Client: My target is a Csu type fimbrial protein: MKYTPGYLSNAGVMAFATVAATALAASDKAAVKASVAANCTIVVVGELNFGALDQSSNESTATGSVFYWCTKGTPYTITLDNGENYDAGSAKRQMKQLGGPGLLPYQLSIDKESGIGNGLPVNARAVLSGTIFGHDIRSSVAADYVDNVTVTIEP

My starting design is a 64-residue minibinder: GASKLSFTVGYRRPDDDDDDDYYDYDGVTYYVNSDPDLSPAQRRLNRRQARSILRMLRRERRRR

Predicted starting complex, target first:
């Protein structure tokens, strides 16, 4: 109690007021902050597989798909490396024979090299297209052939 | 950040892969969560998105 109510003397009568303690509200603002980083994520990759090659054909073709998303409104680029068996002299990607020295040239392209992220829930799709020319099929040793190409999607 | 993935061309990789993140559909093999740098939360999100993608692919096939 901040006062002593009822305090009196005859020589100096003073009126005491009872002061009710009132709680004073206090308020202030706290900053609420967040940020969203620009990001791209590859979700699903469909393998590009030529299957069994037909030596009588002019060419063999195959497609593979990359499903990805980038943060909404984020510009991005898509790049392919030259694979693991690139021949600089002919400027060709090549698949390499499993368990042997054989090489099989092929062409690889992608349907887009840039875009703007849509965010989830919508995934974007990029399509890789591969081609093997018939004369390269006919010159190849009978075997299985593989190459690894790195796809990079960057904001 | 960037997302990178090695993409196999020509021949399917040997079966030393994590089979929990792999789907065969309509003669095509699909791989999920191939980026080794993904967090567990990102892997779960990607699996959910992969189911949505597979539903979309099934719908496209039926409409052709």
């Amino acid at each position: 109690m901040k006062y002593t109510p009822g305090y009196l003397s005859n020589a100096g009568v003073m009126a005491f007021a009872t002061v009710a303690a009132t709680a004073l509200a206090a308020s202030d603002k706290a900053a609420v902050k967040a940020s969203v980083a620009a990001n791209c994520t590859i979700v699903v990759v469909g393998e590009l597989n030529f299957g069994a090659l037909d030596q009588s054909s002019n060419e063999s073709t195959a497609t593979g798909s990359v499903f990805y998303w980038c943060t909404k409104g984020t510009p991005y680029t898509i790049t392919l490396d030259n694979g693991e068996n690139y021949d600089a002299g002919s400027a060709k990607r090549q698949m390499k024979q499993l368990g042997g020295p054989g090489l099989l040239p092929y062409q690889l392209s992608i349907d887009k090299e840039s875009g703007i992220g849509n965010g989830l829930p919508v995934n974007a799709r990029a399509v890789l297209s591969g081609t093997i020319f018939g004369h390269d099929i006919r010159s190849s040793v009978a075997a299985d052939y593989v190459d690894n190409v790195t796809v990079t999607i960057e904001p | 950040g960037a997302s990178k993935l090695s993409f196999t061309v020509g021949y399917r990789r040997p079966d030393d892969d994590d089979d929990d993140d792999y789907y065969d559909y309509d003669g095509v093999t699909y791989y999920v969560n191939s980026d080794p740098d993904l967090s567990p939360a990102q892997r779960r999100l990607n699996r959910r998105q992969a189911r949505s993608i597979l539903r979309m692919l099934r719908r496209e096939r039926r409409r052709r």

Where does it sit?

Consultant: Its first strand pairs with the target strand spanning Asp147 to Ile153, its third strand pairs with target Val45 and Glu47, and its helix rests against target Phe67 and Leu120. All structures and binding effects here come from computation, not measurement. Residues are the binder's unless I call them the target's.

Client: Which way does affinity move with Leu38Phe/Glu60Ala?

Consultant: Downward, by prediction. Loop residue Leu38 grazes target Thr41, while helix residue Glu60 forms a salt bridge with target Arg125 that alanine cannot make. The variant has no reliable pose, so the cause is uncertain.

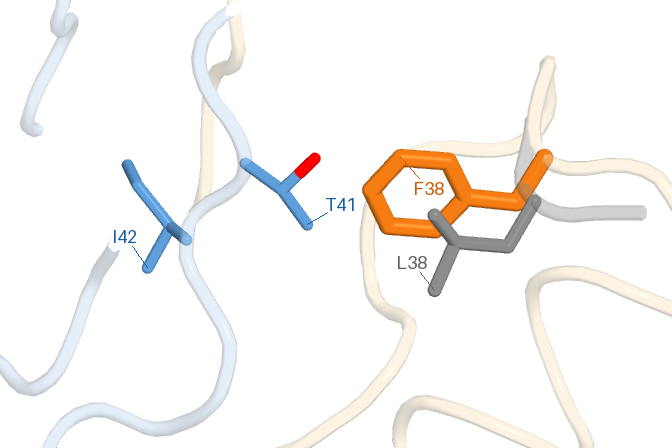
Leu38Phe beside target Thr41 and Ile42, with the old side chain gray, the new one orange and target residues blue. Only one of the repeated predictions is pictured each time, with dashes for its possible hydrogen bonds; the text goes by what most predictions agree on, which may be fewer bonds.

Client: Is Asn46Met/Glu60Asp worth pursuing?

Consultant: Not for binding, which is predicted to stay about the same. On the helix, Met46 keeps asparagine's contact with target Val43 and adds target Thr41. The shorter Asp60 loses the salt bridge, so that bridge may be dispensable, or its loss offset.

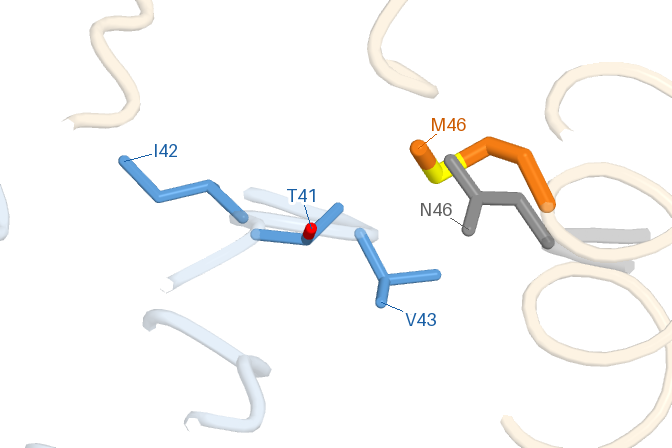
Asn46Met beside target Thr41 and Val43.

Client: Should I expect Leu5Val/Asp17Glu to leave binding intact, or change it?

Consultant: Expect a large change for the better, making this the best design so far. Val5, like leucine, nestles against target Ile42 and Val45, and loop position 17 has no lasting contact either way. Asn33 gains a backbone hydrogen bond with target Val43. Valine's preference for strands may help, but neither mutation is tested alone.

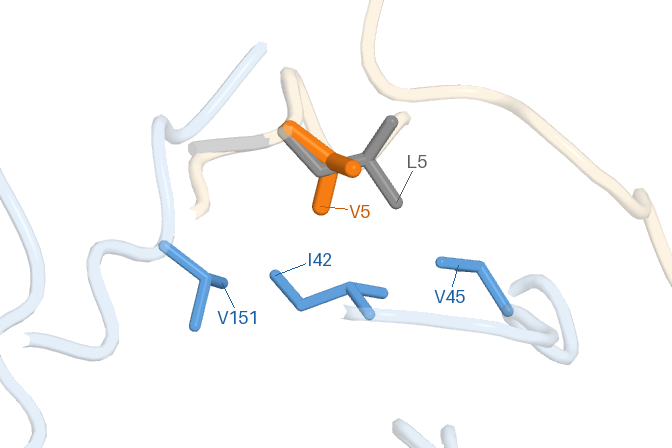
Leu5Val among target Ile42, Val45 and Val151.

Client: Is adding Ser6Thr/Asp35Ser/Leu54Met bad news?

Consultant: Neither good nor bad, as modelled, and it is not kept. Where Ser6 only brushes the neighbouring strand, Thr6 contacts target Asn148 and hydrogen-bonds to target Thr150. Loop position 35 and helix position 54 remain uninvolved.

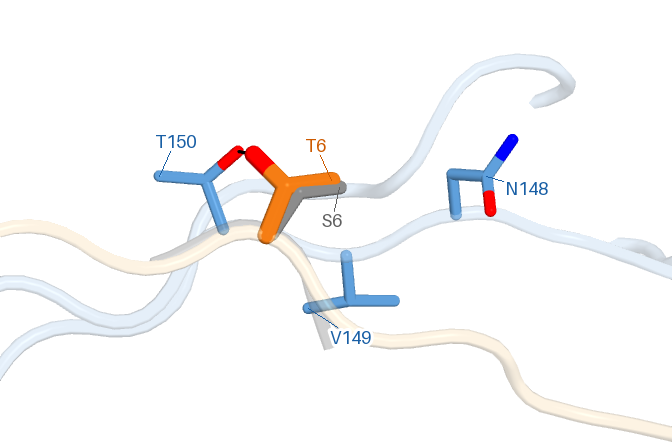
Ser6Thr beside target Asn148 and Thr150.

Client: Characterise the effect of Gly10Trp/Gln49Met.

Consultant: Strongly unfavourable: predicted binding suffers. In the loop, Trp10 keeps glycine's backbone bond to target Leu48 and adds contacts with target Glu47, Asn49, Phe50 and Val146. On the helix, Met49 retains target Leu120 and adds target Val43 and Trp69, though Leu45 loses target Leu120. These mostly richer contacts do not explain the drop.

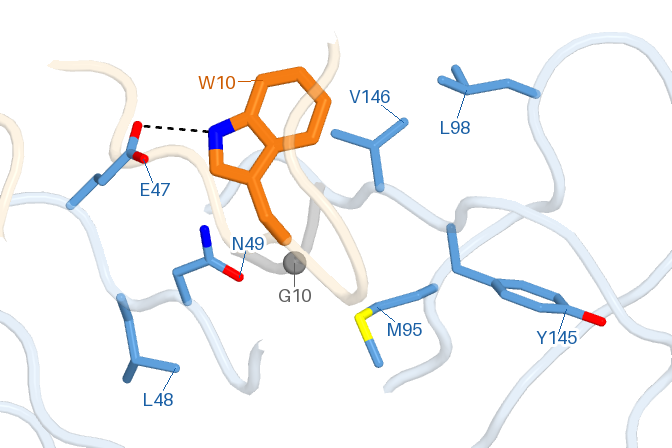
Gly10Trp near target Glu47, Asn49 and Val146.

Client: Does Asn33Thr/Ala50Asp weaken or strengthen the grip?

Consultant: It greatly weakens the predicted grip. Loop position 33 keeps its backbone bond to target Val43, and helix position 50 still skims target Val43 and Val44. Placing a charge beside those valines may be costly.

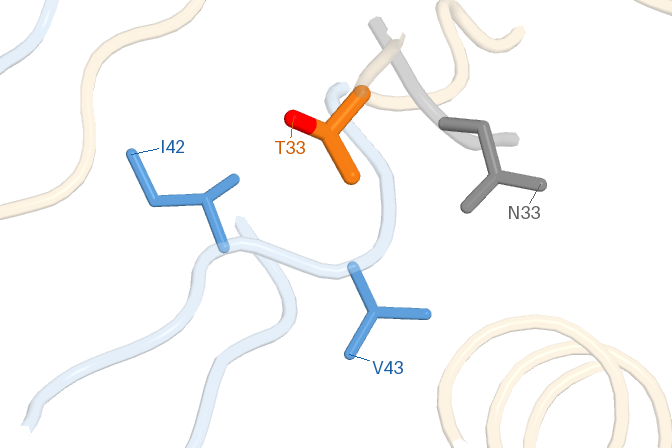
Asn33Thr beside target Ile42 and Val43.

Client: Where does affinity go with Val32Asp/Gln49Glu/Glu60Gln?

Consultant: Sharply downward in the prediction, with no trustworthy pose. Beforehand, third-strand Val32 lies near target Val43 and Val44, and Gln49 touches target Leu120. Acids plausibly suit these greasy surroundings poorly, and Gln60 lacks the charge for a salt bridge.

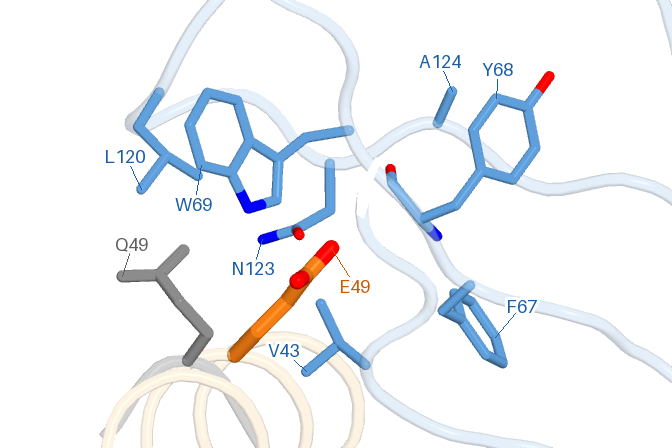
Gln49Glu, laid onto the earlier pose, near target Trp69 and Leu120.

Client: Is Thr29Tyr/Leu57Phe/Glu60Gln worth pursuing?

Consultant: No, it is predicted to bind far worse. Third-strand Thr29 pairs with target Glu47, and helix residue Leu57 grazes target Phe67 and Arg125. Bulkier rings and the lost charge could disturb this, but the variant cannot be placed confidently.

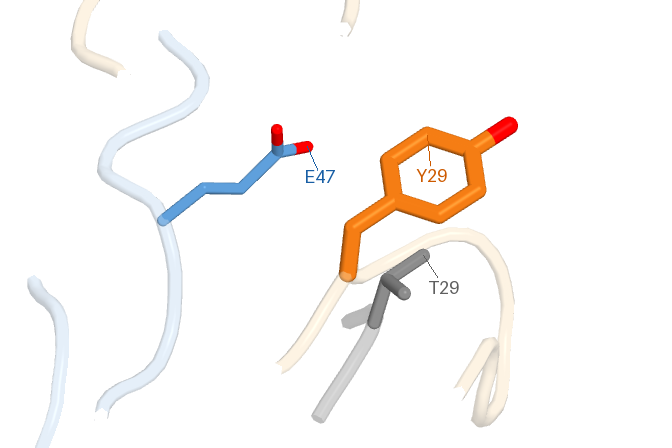
Thr29Tyr beside target Glu47.

Client: Would Arg12Glu/Tyr30Arg/Val32Ala leave binding intact?

Consultant: No, predicted binding changes greatly for the worse. Tyr30 lies against target Val44 and Gly46, and loop residue Arg12 brushes target Glu47. Poorer third-strand packing and repulsion between acids are possible, though no dependable pose supports either.

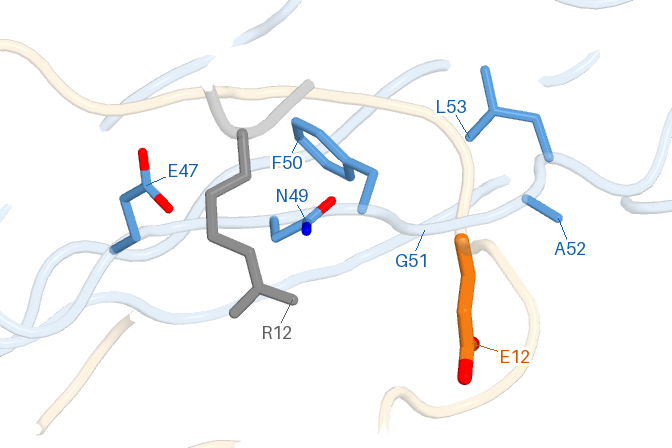
Arg12Glu, laid onto the earlier pose, near target Glu47 and Asn49.

Client: Is Val5Leu/Ser6Pro/Pro14Tyr bad news?

Consultant: Yes, very bad for predicted binding. Position 5 keeps its contacts, position 6 stays marginal and loop position 14 stays uninvolved. Asn33 loses the backbone bond that arrives alongside Val5. Restoring leucine may matter, as may proline, which lacks the amide hydrogen used in strand pairing.

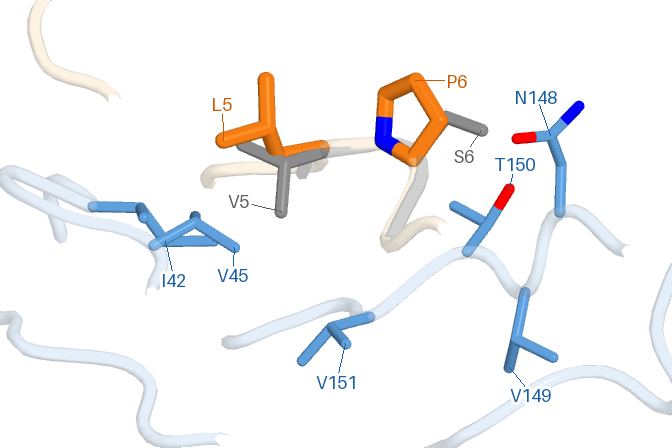
Val5Leu/Ser6Pro near target Ile42, Val45 and Thr150.

Client: Characterise the effect of Lys4Glu/Val32Ala.

Consultant: Very unfavourable for computed binding. First-strand Glu4 keeps lysine's contacts with target Thr150 and Thr152, even adding a hydrogen bond, and position 32 stays peripheral. Phe7 swaps some partners, but the contacts offer no clear cause.

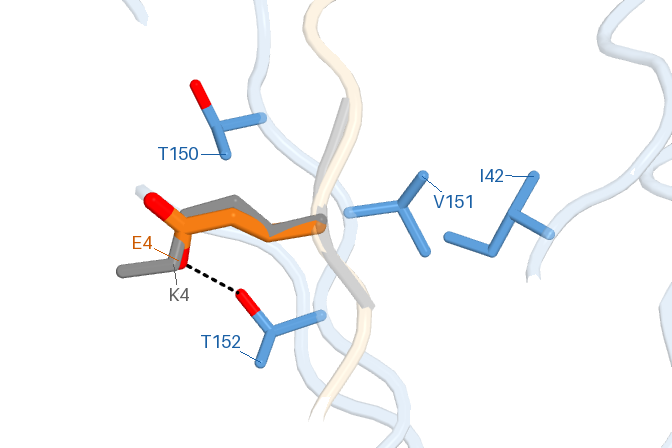
Lys4Glu beside target Thr150 and Thr152.

Client: Does Tyr11Pro/Asp15Arg weaken or strengthen the grip?

Consultant: Neither; the modelled grip is essentially unchanged, and the pair is dropped. Loop residue Tyr11 touches target Asp144 and bonds to the backbone of target Tyr145, whereas proline simply leans on the latter. Loop position 15 makes no lasting contact either way.

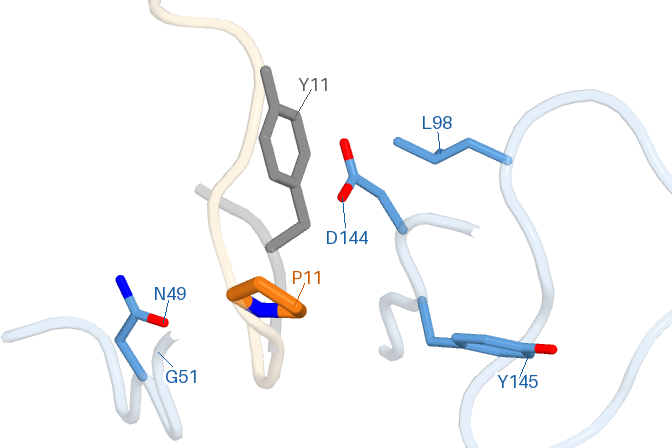
Tyr11Pro beside target Asp144 and Tyr145.

Client: Which way does affinity move with Lys4Asn/Asn46Tyr?

Consultant: Downward, as computed. Asn4 still touches target Thr150 and Thr152. Tyr46 engages target Thr41 but gives up asparagine's hold on target Ile42 and Val43, perhaps a poor exchange.

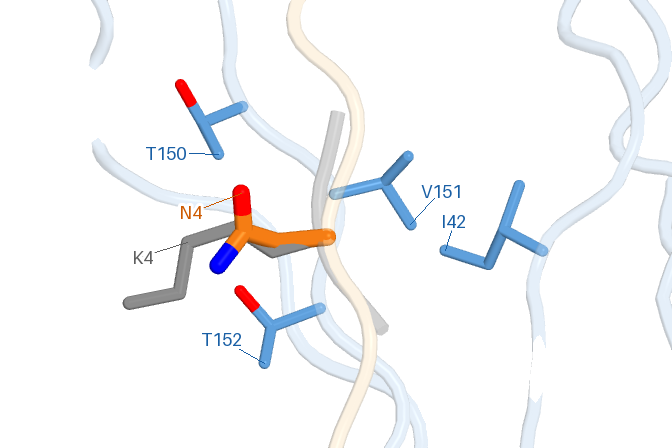
Lys4Asn beside target Thr150 and Thr152.

Client: Is Ser6Thr/Tyr11Pro/Arg12Pro worth pursuing?

Consultant: Yes, it is predicted to bind better and becomes the best design so far. Thr6 gains a hydrogen bond to target Thr150, Pro11 keeps target Asp144 but loses the backbone bond, and position 12 shifts its light touch from target Glu47 to target Asn49. Ser6Thr and Tyr11Pro each appear in neutral trials, so Pro12 or the combination may help, perhaps by stiffening the loop.

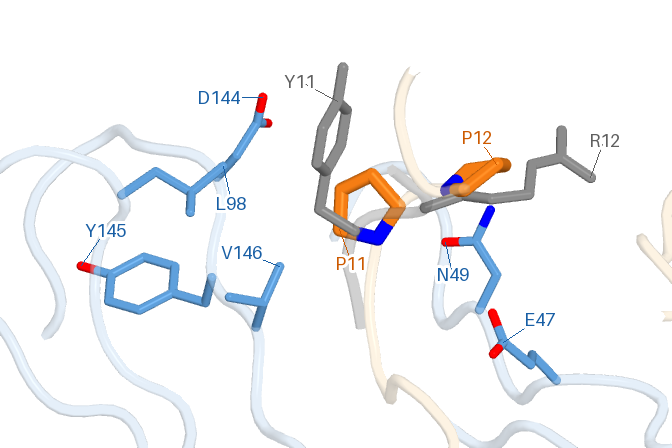
Tyr11Pro/Arg12Pro near target Asn49, Asp144 and Tyr145.

Client: Should I expect adding Tyr23Trp/Gln42His to change binding?

Consultant: Expect a change for the worse. Second-strand position 23 loses its faint contact with target Val44, and Tyr31 stops packing against target Glu47. Helix position 42, previously free, gains a hydrogen bond to target Thr41, apparently without compensating.

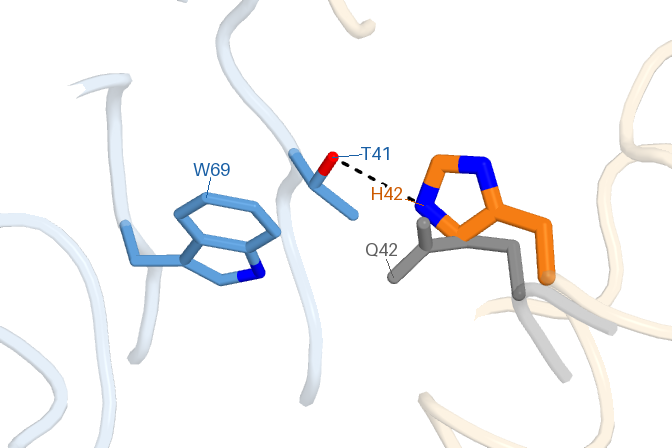
Gln42His near target Thr41 and Trp69.

Client: Is Gly1Ala/Pro12Ser bad news?

Consultant: Yes, predicted binding falls. Ala1 keeps glycine's backbone bonds to target Ala38 and Cys40 but loses the bond to target Asn39. Ser12 remains peripheral, while Thr8 loses its bond to target Glu47. Either loss, or a looser loop, could contribute.

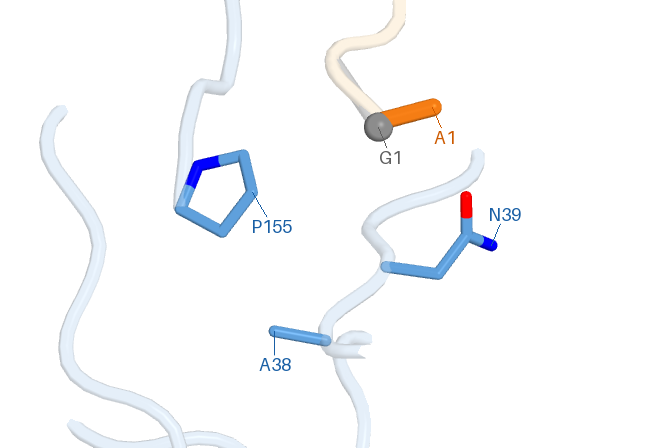
Gly1Ala beside target Ala38 and Asn39.

Client: Which design is best overall?

Consultant: The one carrying Leu5Val/Ser6Thr/Tyr11Pro/Arg12Pro/Asp17Glu, confidently placed and predicted to bind far better than the start: GASKVTFTVGPPRPDDEDDDDYYDYDGVTYYVNSDPDLSPAQRRLNRRQARSILRMLRRERRRR

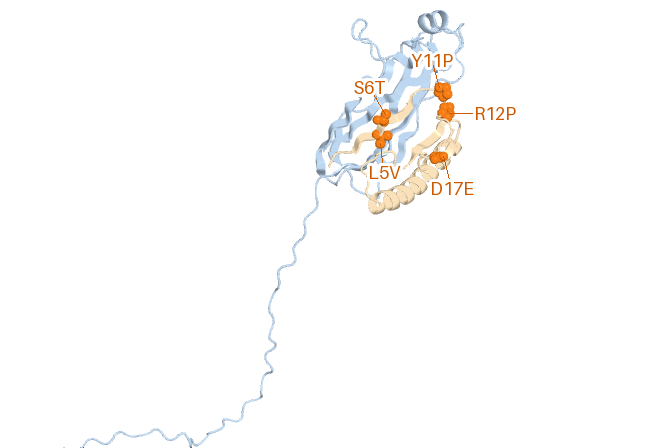
The final complex, target pale blue and binder pale orange, with changed side chains as orange spheres.

Client: What does this target want from a binder?

Consultant: The predictions favour backbone pairing through the binder's first and third strands, with the first alternating greasy and polar side chains. Val5 meets target Ile42 and Val45, Phe7 meets target Leu48, Leu80 and Leu128, and Val9 meets target Phe50 and Tyr106. Between them, Thr6 and Thr8 hydrogen-bond to target Thr150 and Asn148. Aromatic Tyr30 covers target Val44, hydrophobic Ile53 and Met56 cover target Phe67, and Glu60 pairs with target Arg125.

They also favour keeping Gly1, Lys4, Gly10, Val32 and the prolines at 11 and 12, while avoiding proline within the first strand and acids at 32, 49 or 50. Because the mutations all come in groups, these preferences are inferences, and extra contacts alone do not ensure better predicted binding.